Designing a nanobody against a bacterial Roadblock/LC7 protein

The starting design is a nanobody that lies against a helical face of a bacterial Roadblock/LC7 domain-containing protein. Every structure and binding outcome described here comes from computer prediction, not from measurement.

Target sequence: MIFQTVLDEIVQRAEGVLGVVIMGMDGIAIGEHIVDPSCSIQTVGIEYATAIKSIQNAAGSLSAGDVHEVIINTTSNVILLRLITPEYFVALAMTPDGNHGKARYLLRMAMPQLVEEFR

Starting nanobody sequence: QVQLVESGGGLVQAGGSLRLSCAASGFTSDILITHWYRQAPGKEREWVAAIGSIDDIIHYADSVKGRFTISRDNAKNTVYLQMNSLKPEDTAVYYCNVEEFPDVFTVRTYWGQGTQVTVSA

Predicted complex (target, then binder):
């Protein structure tokens, strides 16, 4: 399955990844790769799906077009959220000292393959 | 200032080959993703292939796998798309797209003007 292959590549090539998931806005995961067993990446995805929906609603009200990505910096971690479609996204959790730039780059490398699977 | 110049398009018979070039200059970062997209008349723009500047990661759309090869010449700052076994359905304007990563939070996106590829039966 291309989803798992993409996630495995990201984890293999980016330092500091705690976990990554492809998830629908309904909270159902369709692929994941957990690096740190204490990382609840599905819970992270479910919680931030609500935030993404709110951001999409705001973008709609402002006629801003589609939301592509959301980046959340916290004391404990960095969360990269990248929309594949309006209904599906990638959530990637990293340590604060992880290579966020490379992870973001890898997510963008993967997007055309992921988008193709949902067309 | 950033410049993208596509070249290599033209008219070719089915089964033929063309090589497209995307010559790039003016980037402030070595971290780049170069894509090829194409758009046939009356259709939406379609992704074709991608090559990253880090780790030489290469991805292809299913419709071109085994026929197209993307490559990069770092000395010339040029990305190539070698298109073999061309079919009439490959007829489109081909666009070079570059995403530049100057820092952790910034992505800059650049599009070329496109080069026409026409494949006759």
């Amino acid at each position: 399955m291309i989803f798992q292959t993409v996630l495995d590549e990201i984890v293999q090539r980016a330092e500091g990844v705690l976990g990554v998931v492809i998830m629908g806005m309904d909270g159902i995961a369709i692929g994941e790769h957990i690096v740190d067993p204490s990382c609840s990446i599905q819970t992270v995805g479910i919680e931030y799906a609500t935030a993404i929906k709110s951001i999409q609603n705001a973008a709609g009200s402002l006629s801003a077009g589609d939301v592509h990505e959301v980046i959340i910096n916290t004391t404990s971690n960095v969360i990269l959220l990248r929309l594949i479609t309006p209904e599906y996204f990638v959530a990637l959790a990293m340590t604060p000292d992880g290579n966020h730039g490379k992870a973001r780059y890898l997510l963008r490398m993967a997007m055309p393959q992921l988008v193709e699977e949902f067309r | 200032q950033v410049q993208l110049v596509e070249s290599g398009g033209g008219l070719v018979q089915a089964g033929g080959s063309l090589r497209l070039s995307c010559a790039a200059s003016g980037f402030t970062s070595d971290i780049l993703i170069t894509h090829w997209y194409r758009q046939a008349p009356g259709k939406e723009r379609e992704w074709v292939a991608a090559i990253g500047s880090i780790d030489d990661i290469i991805h292809y759309a299913d419709s071109v796998k085994g026929r197209f090869t993307i490559s990069r010449d770092n000395a010339k700052n040029t990305v190539y798309l070698q298109m073999n076994s061309l079919k009439p359905e490959d007829t489109a304007v081909y666009y070079c797209n570059v995403e530049e990563f100057p820092d952790v939070f910034t992505v800059r996106t650049y599009w070329g003007q496109g080069t026409q590829v026409t494949v006759s039966a």

Residues are numbered sequentially along each chain, without an antibody numbering scheme. Target residues are identified as such, and all others belong to the binder.

In CDR1, I31 and I33 rest on the target's Y105, with I33 also reaching its R108 and M109. CDR2 hydrogen-bonds to target Y105 and meets the target's E9, R13, K102, M109 and Q113. CDR3 runs along the target's R104 and R108, where E99 forms a salt bridge to the latter, and framework W47 lies against the target's P112 and Q113. Each variant is built from, and compared with, the best design so far, called the parent.

What happens with D55->P/V107->A, in CDR2 and CDR3? The predicted loss is large, and no reliable binding pose emerges. In the parent, D55 forms salt bridges with the target's R13 and K102, and V107 leans on its R108. Proline removes the charge and constrains the backbone, while alanine offers less surface, so either edit could be responsible.

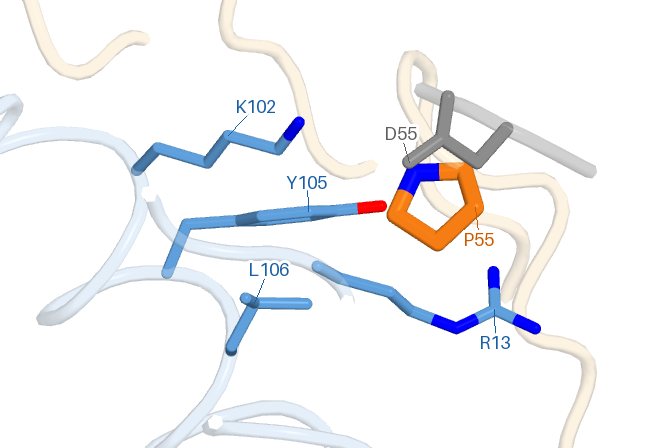
D55->P beside the target's R13, K102, Y105 and L106, with the old side chain gray, the new one orange and target residues blue. In every panel, a dashed line is a polar contact in that particular model; only those that persist from model to model count as bonds in the text.

How does I57->L in CDR2 fare? It brings a predicted gain and becomes the parent. Leucine keeps isoleucine's contacts with the target's R13 and M109 and also reaches its E9. The two side chains are the same size, so leucine's more distant branch point probably fits this surface better. Framework D62 also no longer sits close to the target's like-charged E116, which may help.

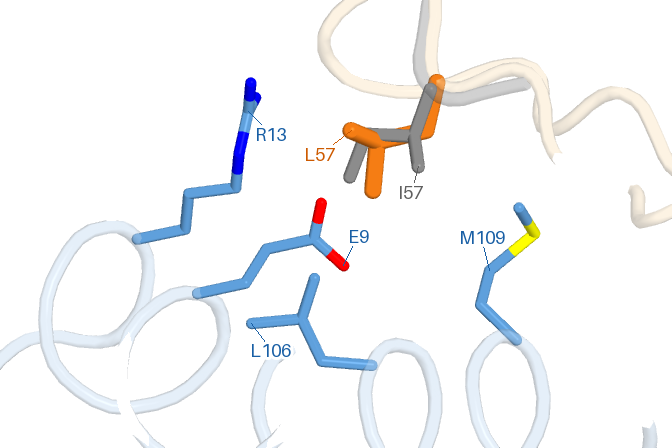
I57->L among the target's E9, R13, L106 and M109.

What comes of D55->S/F101->D/V107->G? A large predicted loss follows, with no dependable pose. Serine cannot replace the salt bridges of D55. In CDR3, the ring of F101 covered the target's Y105 and R108, and aspartate is a poor substitute for that surface, while glycine has no side chain to lay on target R108. The damage cannot be assigned to any one edit.

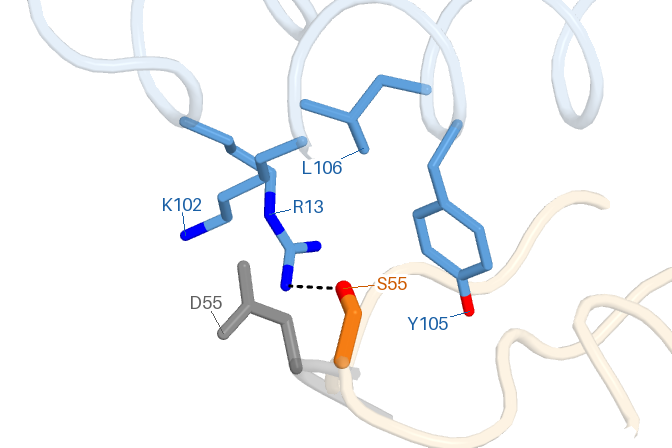
D55->S near the target's R13, K102, Y105 and L106.

What about I31->L/V104->L/F105->D, spanning CDR1 and CDR3? This variant is a predicted loss. L31 still rests on target Y105, and L104 keeps its backbone hydrogen bond to target R104 while packing against that residue and the target's I71 and H100. However, D105 lacks the backbone bond that F105 made to target R104, although D103 gains one. Farther away, H59 loses its hydrogen bonds to the target's E9 and M109 backbone, so the extra local packing may come at the expense of the wider fit.

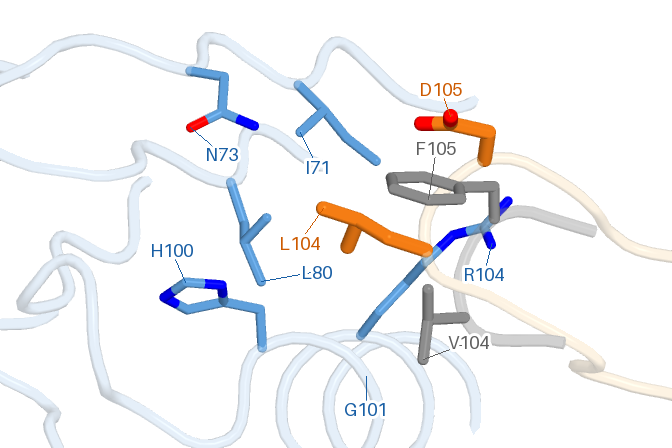
V104->L/F105->D with the target's I71, N73, H100, G101 and R104.

Does V107->L alone change the picture? It does, giving a predicted loss. Valine packed against the target's R108, whereas leucine gives up that contact and only grazes its R104. The backbone bond to target R104 again passes from F105 to D103, which suggests that the longer side chain unsettles the loop.

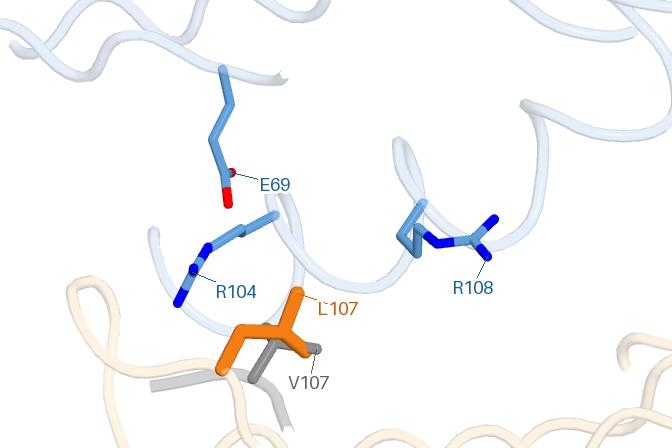
V107->L near the target's E69, R104 and R108.

What is the effect of L32->D/P102->I, in CDR1 and CDR3? The result is a predicted gain, and both edits enter the parent. Position 32 only brushes target Y105 before and after, and position 102 has no lasting target contact in either form. I31 even leaves target Y105, and V104 leaves target G101. The contacts do not explain the gain, though a change in loop shape might.

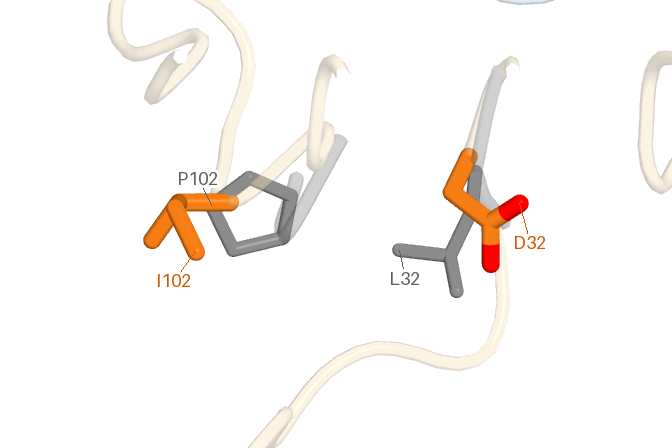
L32->D/P102->I, with no target residue close enough to be drawn.

How does CDR2 respond to G52->Y/S53->R/L57->V? The outcome is a large predicted loss, without a trustworthy pose. G52 sat at the edge of contact with the target's Y105 and M109, where a tyrosine may not fit. Arginine replaces a small residue whose backbone bonded to target Y105, and brings positive charge to an already basic face. Valine shortens the side chain that spanned the target's E9, R13 and M109. Any of these could contribute.

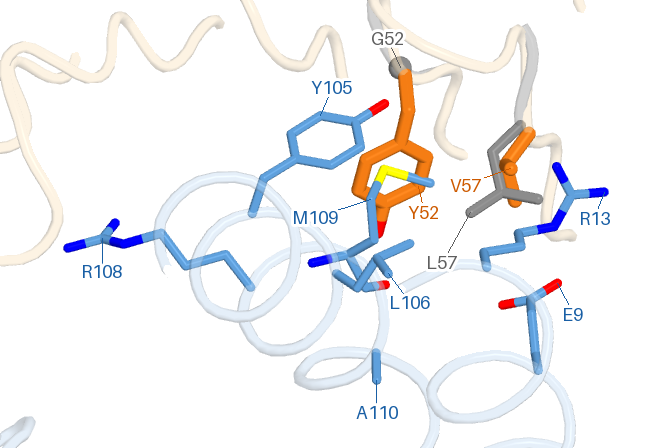
G52->Y/L57->V laid onto the parent's pose, near the target's E9, R13, Y105, R108 and M109.

What does I33->N do by itself in CDR1? It causes a large predicted loss, leaving no convincing pose. I33 nestles among the target's Y105 ring, M109 and the carbon chain of R108. Asparagine is similar in length but polar, and probably cannot make up for that hydrophobic packing. Here the effect traces to a single position.

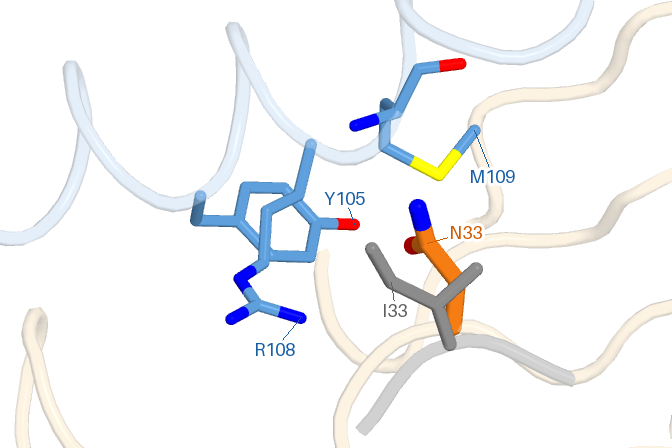
I33->N laid onto the parent's pose, facing the target's Y105, R108 and M109.

And what of I33->F/F101->L? Again the predicted loss is large and the pose unresolved. Both original residues pressed on the target's Y105 and R108, and both replacements are hydrophobic, so hydrophobicity alone is not enough. Shape probably matters too, with the ring at 33 perhaps too bulky, although the two edits are not separated here.

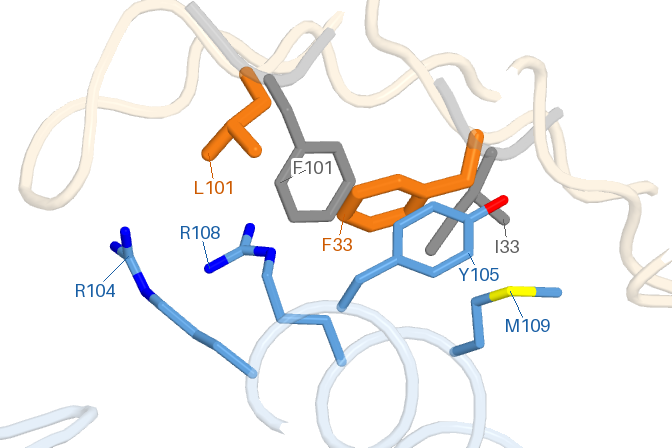
I33->F/F101->L around the target's R104, Y105, R108 and M109.

Where does I33->E/V104->Y lead? It leads to a large predicted loss, with no settled pose. Glutamate could in principle pair with target R108, but it puts a charge where isoleucine packed against the target's Y105 and M109. Tyrosine adds bulk where the V104 backbone bonded to target R104. The earlier I33->N result makes position 33 the likelier cause, without clearing the tyrosine.

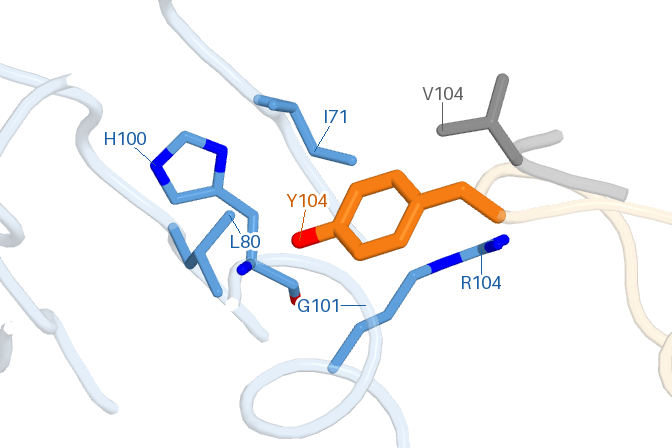
V104->Y laid onto the parent's pose, among the target's I71, L80, H100, G101 and R104.

What follows from D32->F/D55->S/F105->Y? The variant suffers a large predicted loss, and the nanobody shifts on the target. F32, like D32, hardly meets target Y105. S55 trades the salt bridges to the target's R13 and K102 for a hydrogen bond to its Y105. The new tyrosine swaps the backbone bond to target R104 for contacts with the target's I71 and N73. W47 leaves the target's P112 and Q113, and L57 leaves its R13, so the new contacts seem a poor exchange for the old arrangement.

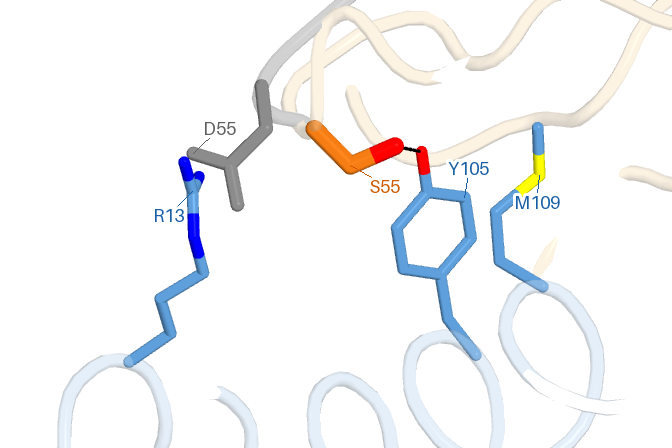
D55->S with the parent laid onto the new pose, near the target's R13, Y105 and M109.

How does CDR3 take F101->L/D103->L/V107->T? Predicted binding is essentially unchanged, and the parent stays. L101 gives up the ring's packing and only skims target R108, while position 103 goes from a faint touch on target R104 to no stable contact. Threonine, shaped much like valine, still packs on target R108, and D32 gains a salt bridge to that arginine, which may offset the lost packing. Leucine at 101 is thus tolerated in this setting, pointing to position 33 in the earlier I33->F/F101->L result.

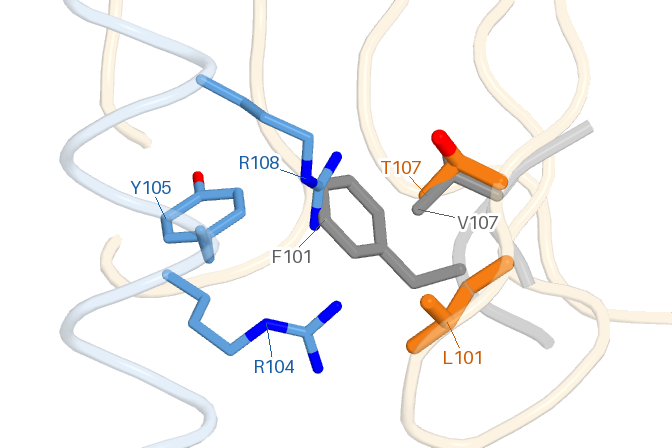
F101->L/V107->T beside the target's R104, Y105 and R108.

What happens with G52->V/F105->W? The prediction is a large loss, with no credible pose. Valine adds a branched side chain where glycine lay just off the target's Y105 and M109. Tryptophan enlarges a residue whose contribution was a backbone bond to target R104. Crowding at either site is plausible.

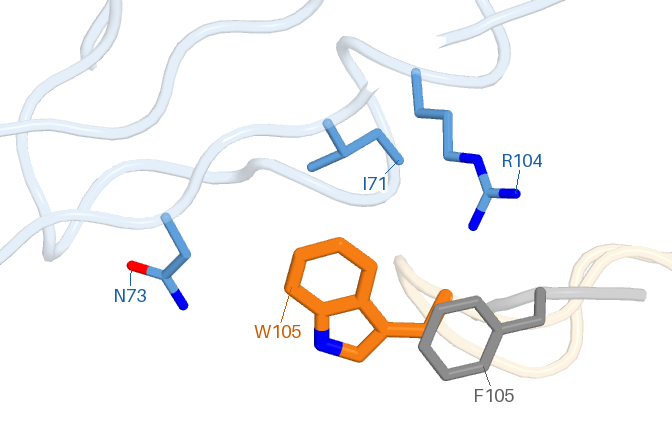
F105->W near the target's I71, N73 and R104.

What is the result of I33->M/D55->E/E99->W? This too is a large predicted loss, and no firm pose is found. Methionine replaces the branched I33 with a flexible chain, and glutamate lengthens the partner of the target's R13 and K102. Tryptophan in CDR3 removes the charge that E99 paired with target R108. The edits disturb separate parts of the interface, and their shares are unknown.

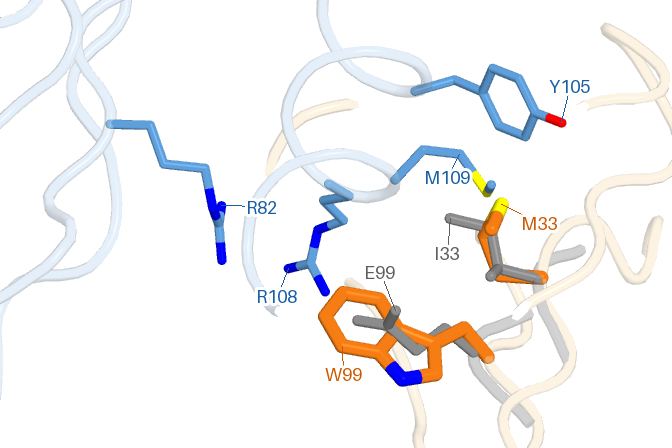
I33->M/E99->W laid onto the parent's pose, near the target's R82, Y105, R108 and M109.

How does D32->S/V104->E/F105->I turn out? It yields a predicted gain and is carried forward as the parent. S32 remains marginal to target Y105, and E104 and I105 keep the backbone bonds to target R104. Glutamate may suit the positive surroundings, but it forms no salt bridge. With the contacts unchanged, the source of the gain is unclear.

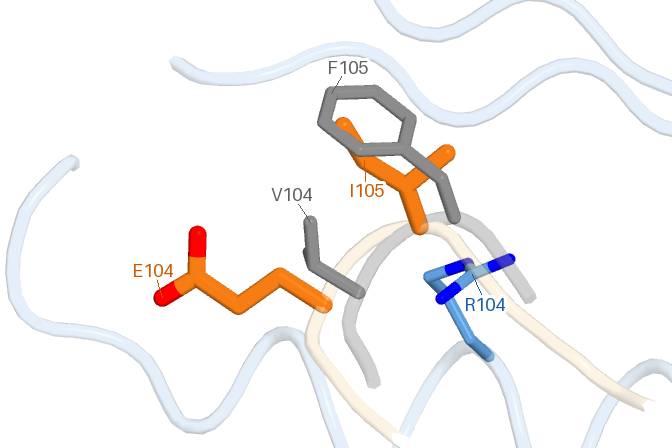
V104->E/F105->I alongside the target's R104.

What does I105->E do next to that glutamate? It produces a predicted loss. The backbone bond from position 105 to target R104 gives way to a faint contact, and I31 returning to target Y105 evidently does not compensate. The variant carrying F105->D lost the same bond, suggesting that an acid here holds the loop less well, despite the nearby arginine.

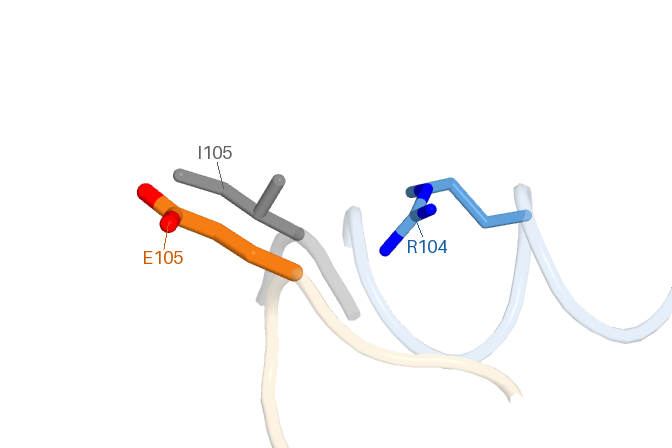
I105->E beside the target's R104.

What about S32->H/D55->E/H59->Y, in CDR1 and CDR2? The combination is a predicted loss, so the parent is retained. H32 stays peripheral. E55 keeps the salt bridges to the target's R13 and K102 and adds a backbone bond to that arginine. Y59 still bonds to target E9 and packs on the target's M109 and Q113, but lacks histidine's hydrogen bonds to that glutamine and the methionine's backbone. I54 also leaves target K102, and L57 leaves target E9, so a looser CDR2 fit is a possible cause.

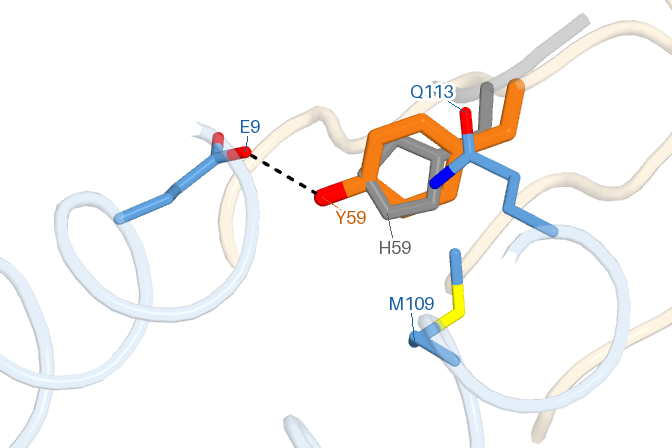
H59->Y among the target's E9, M109 and Q113.

The best design overall carries L32->S/I57->L/P102->I/V104->E/F105->I. It shows a large predicted gain over the start, and its interface is modelled with confidence.

Final nanobody sequence: QVQLVESGGGLVQAGGSLRLSCAASGFTSDISITHWYRQAPGKEREWVAAIGSIDDLIHYADSVKGRFTISRDNAKNTVYLQMNSLKPEDTAVYYCNVEEFIDEITVRTYWGQGTQVTVSA

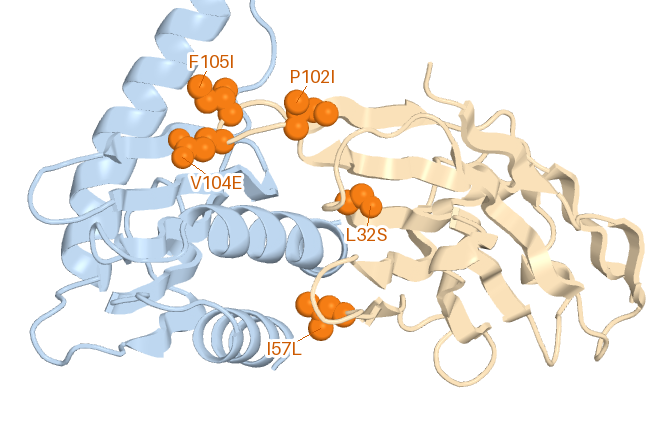
The final complex, with the target pale blue, the binder pale orange and side chains that differ from the start as orange spheres.

The predictions favor a binder that covers the target's Y105, R108 and M109 with well-fitted hydrophobic side chains: isoleucine at 33, supported by F101 and a compact residue such as valine at 107. Leucine is preferred to isoleucine at 57. The basic rim is met by D55, facing the target's R13 and K102, and by E99, facing its R108. H59 supplies hydrogen bonds to the target's E9, M109 and Q113, with W47 packed alongside. The evidence for 55, 59, 99 and 101 rests on contacts and combined edits.

The favored designs also keep backbone bonds from 53 and 54 to target Y105, and from 104 and 105 to target R104, with glutamate at 104 and isoleucine at 105 in the best of them. Positions 32 and 102 leave room for variation. The predictions argue against replacing I33, placing an acid at 105 or putting leucine at 107 and, more tentatively, against adding bulk at G52 or removing the charge at 55.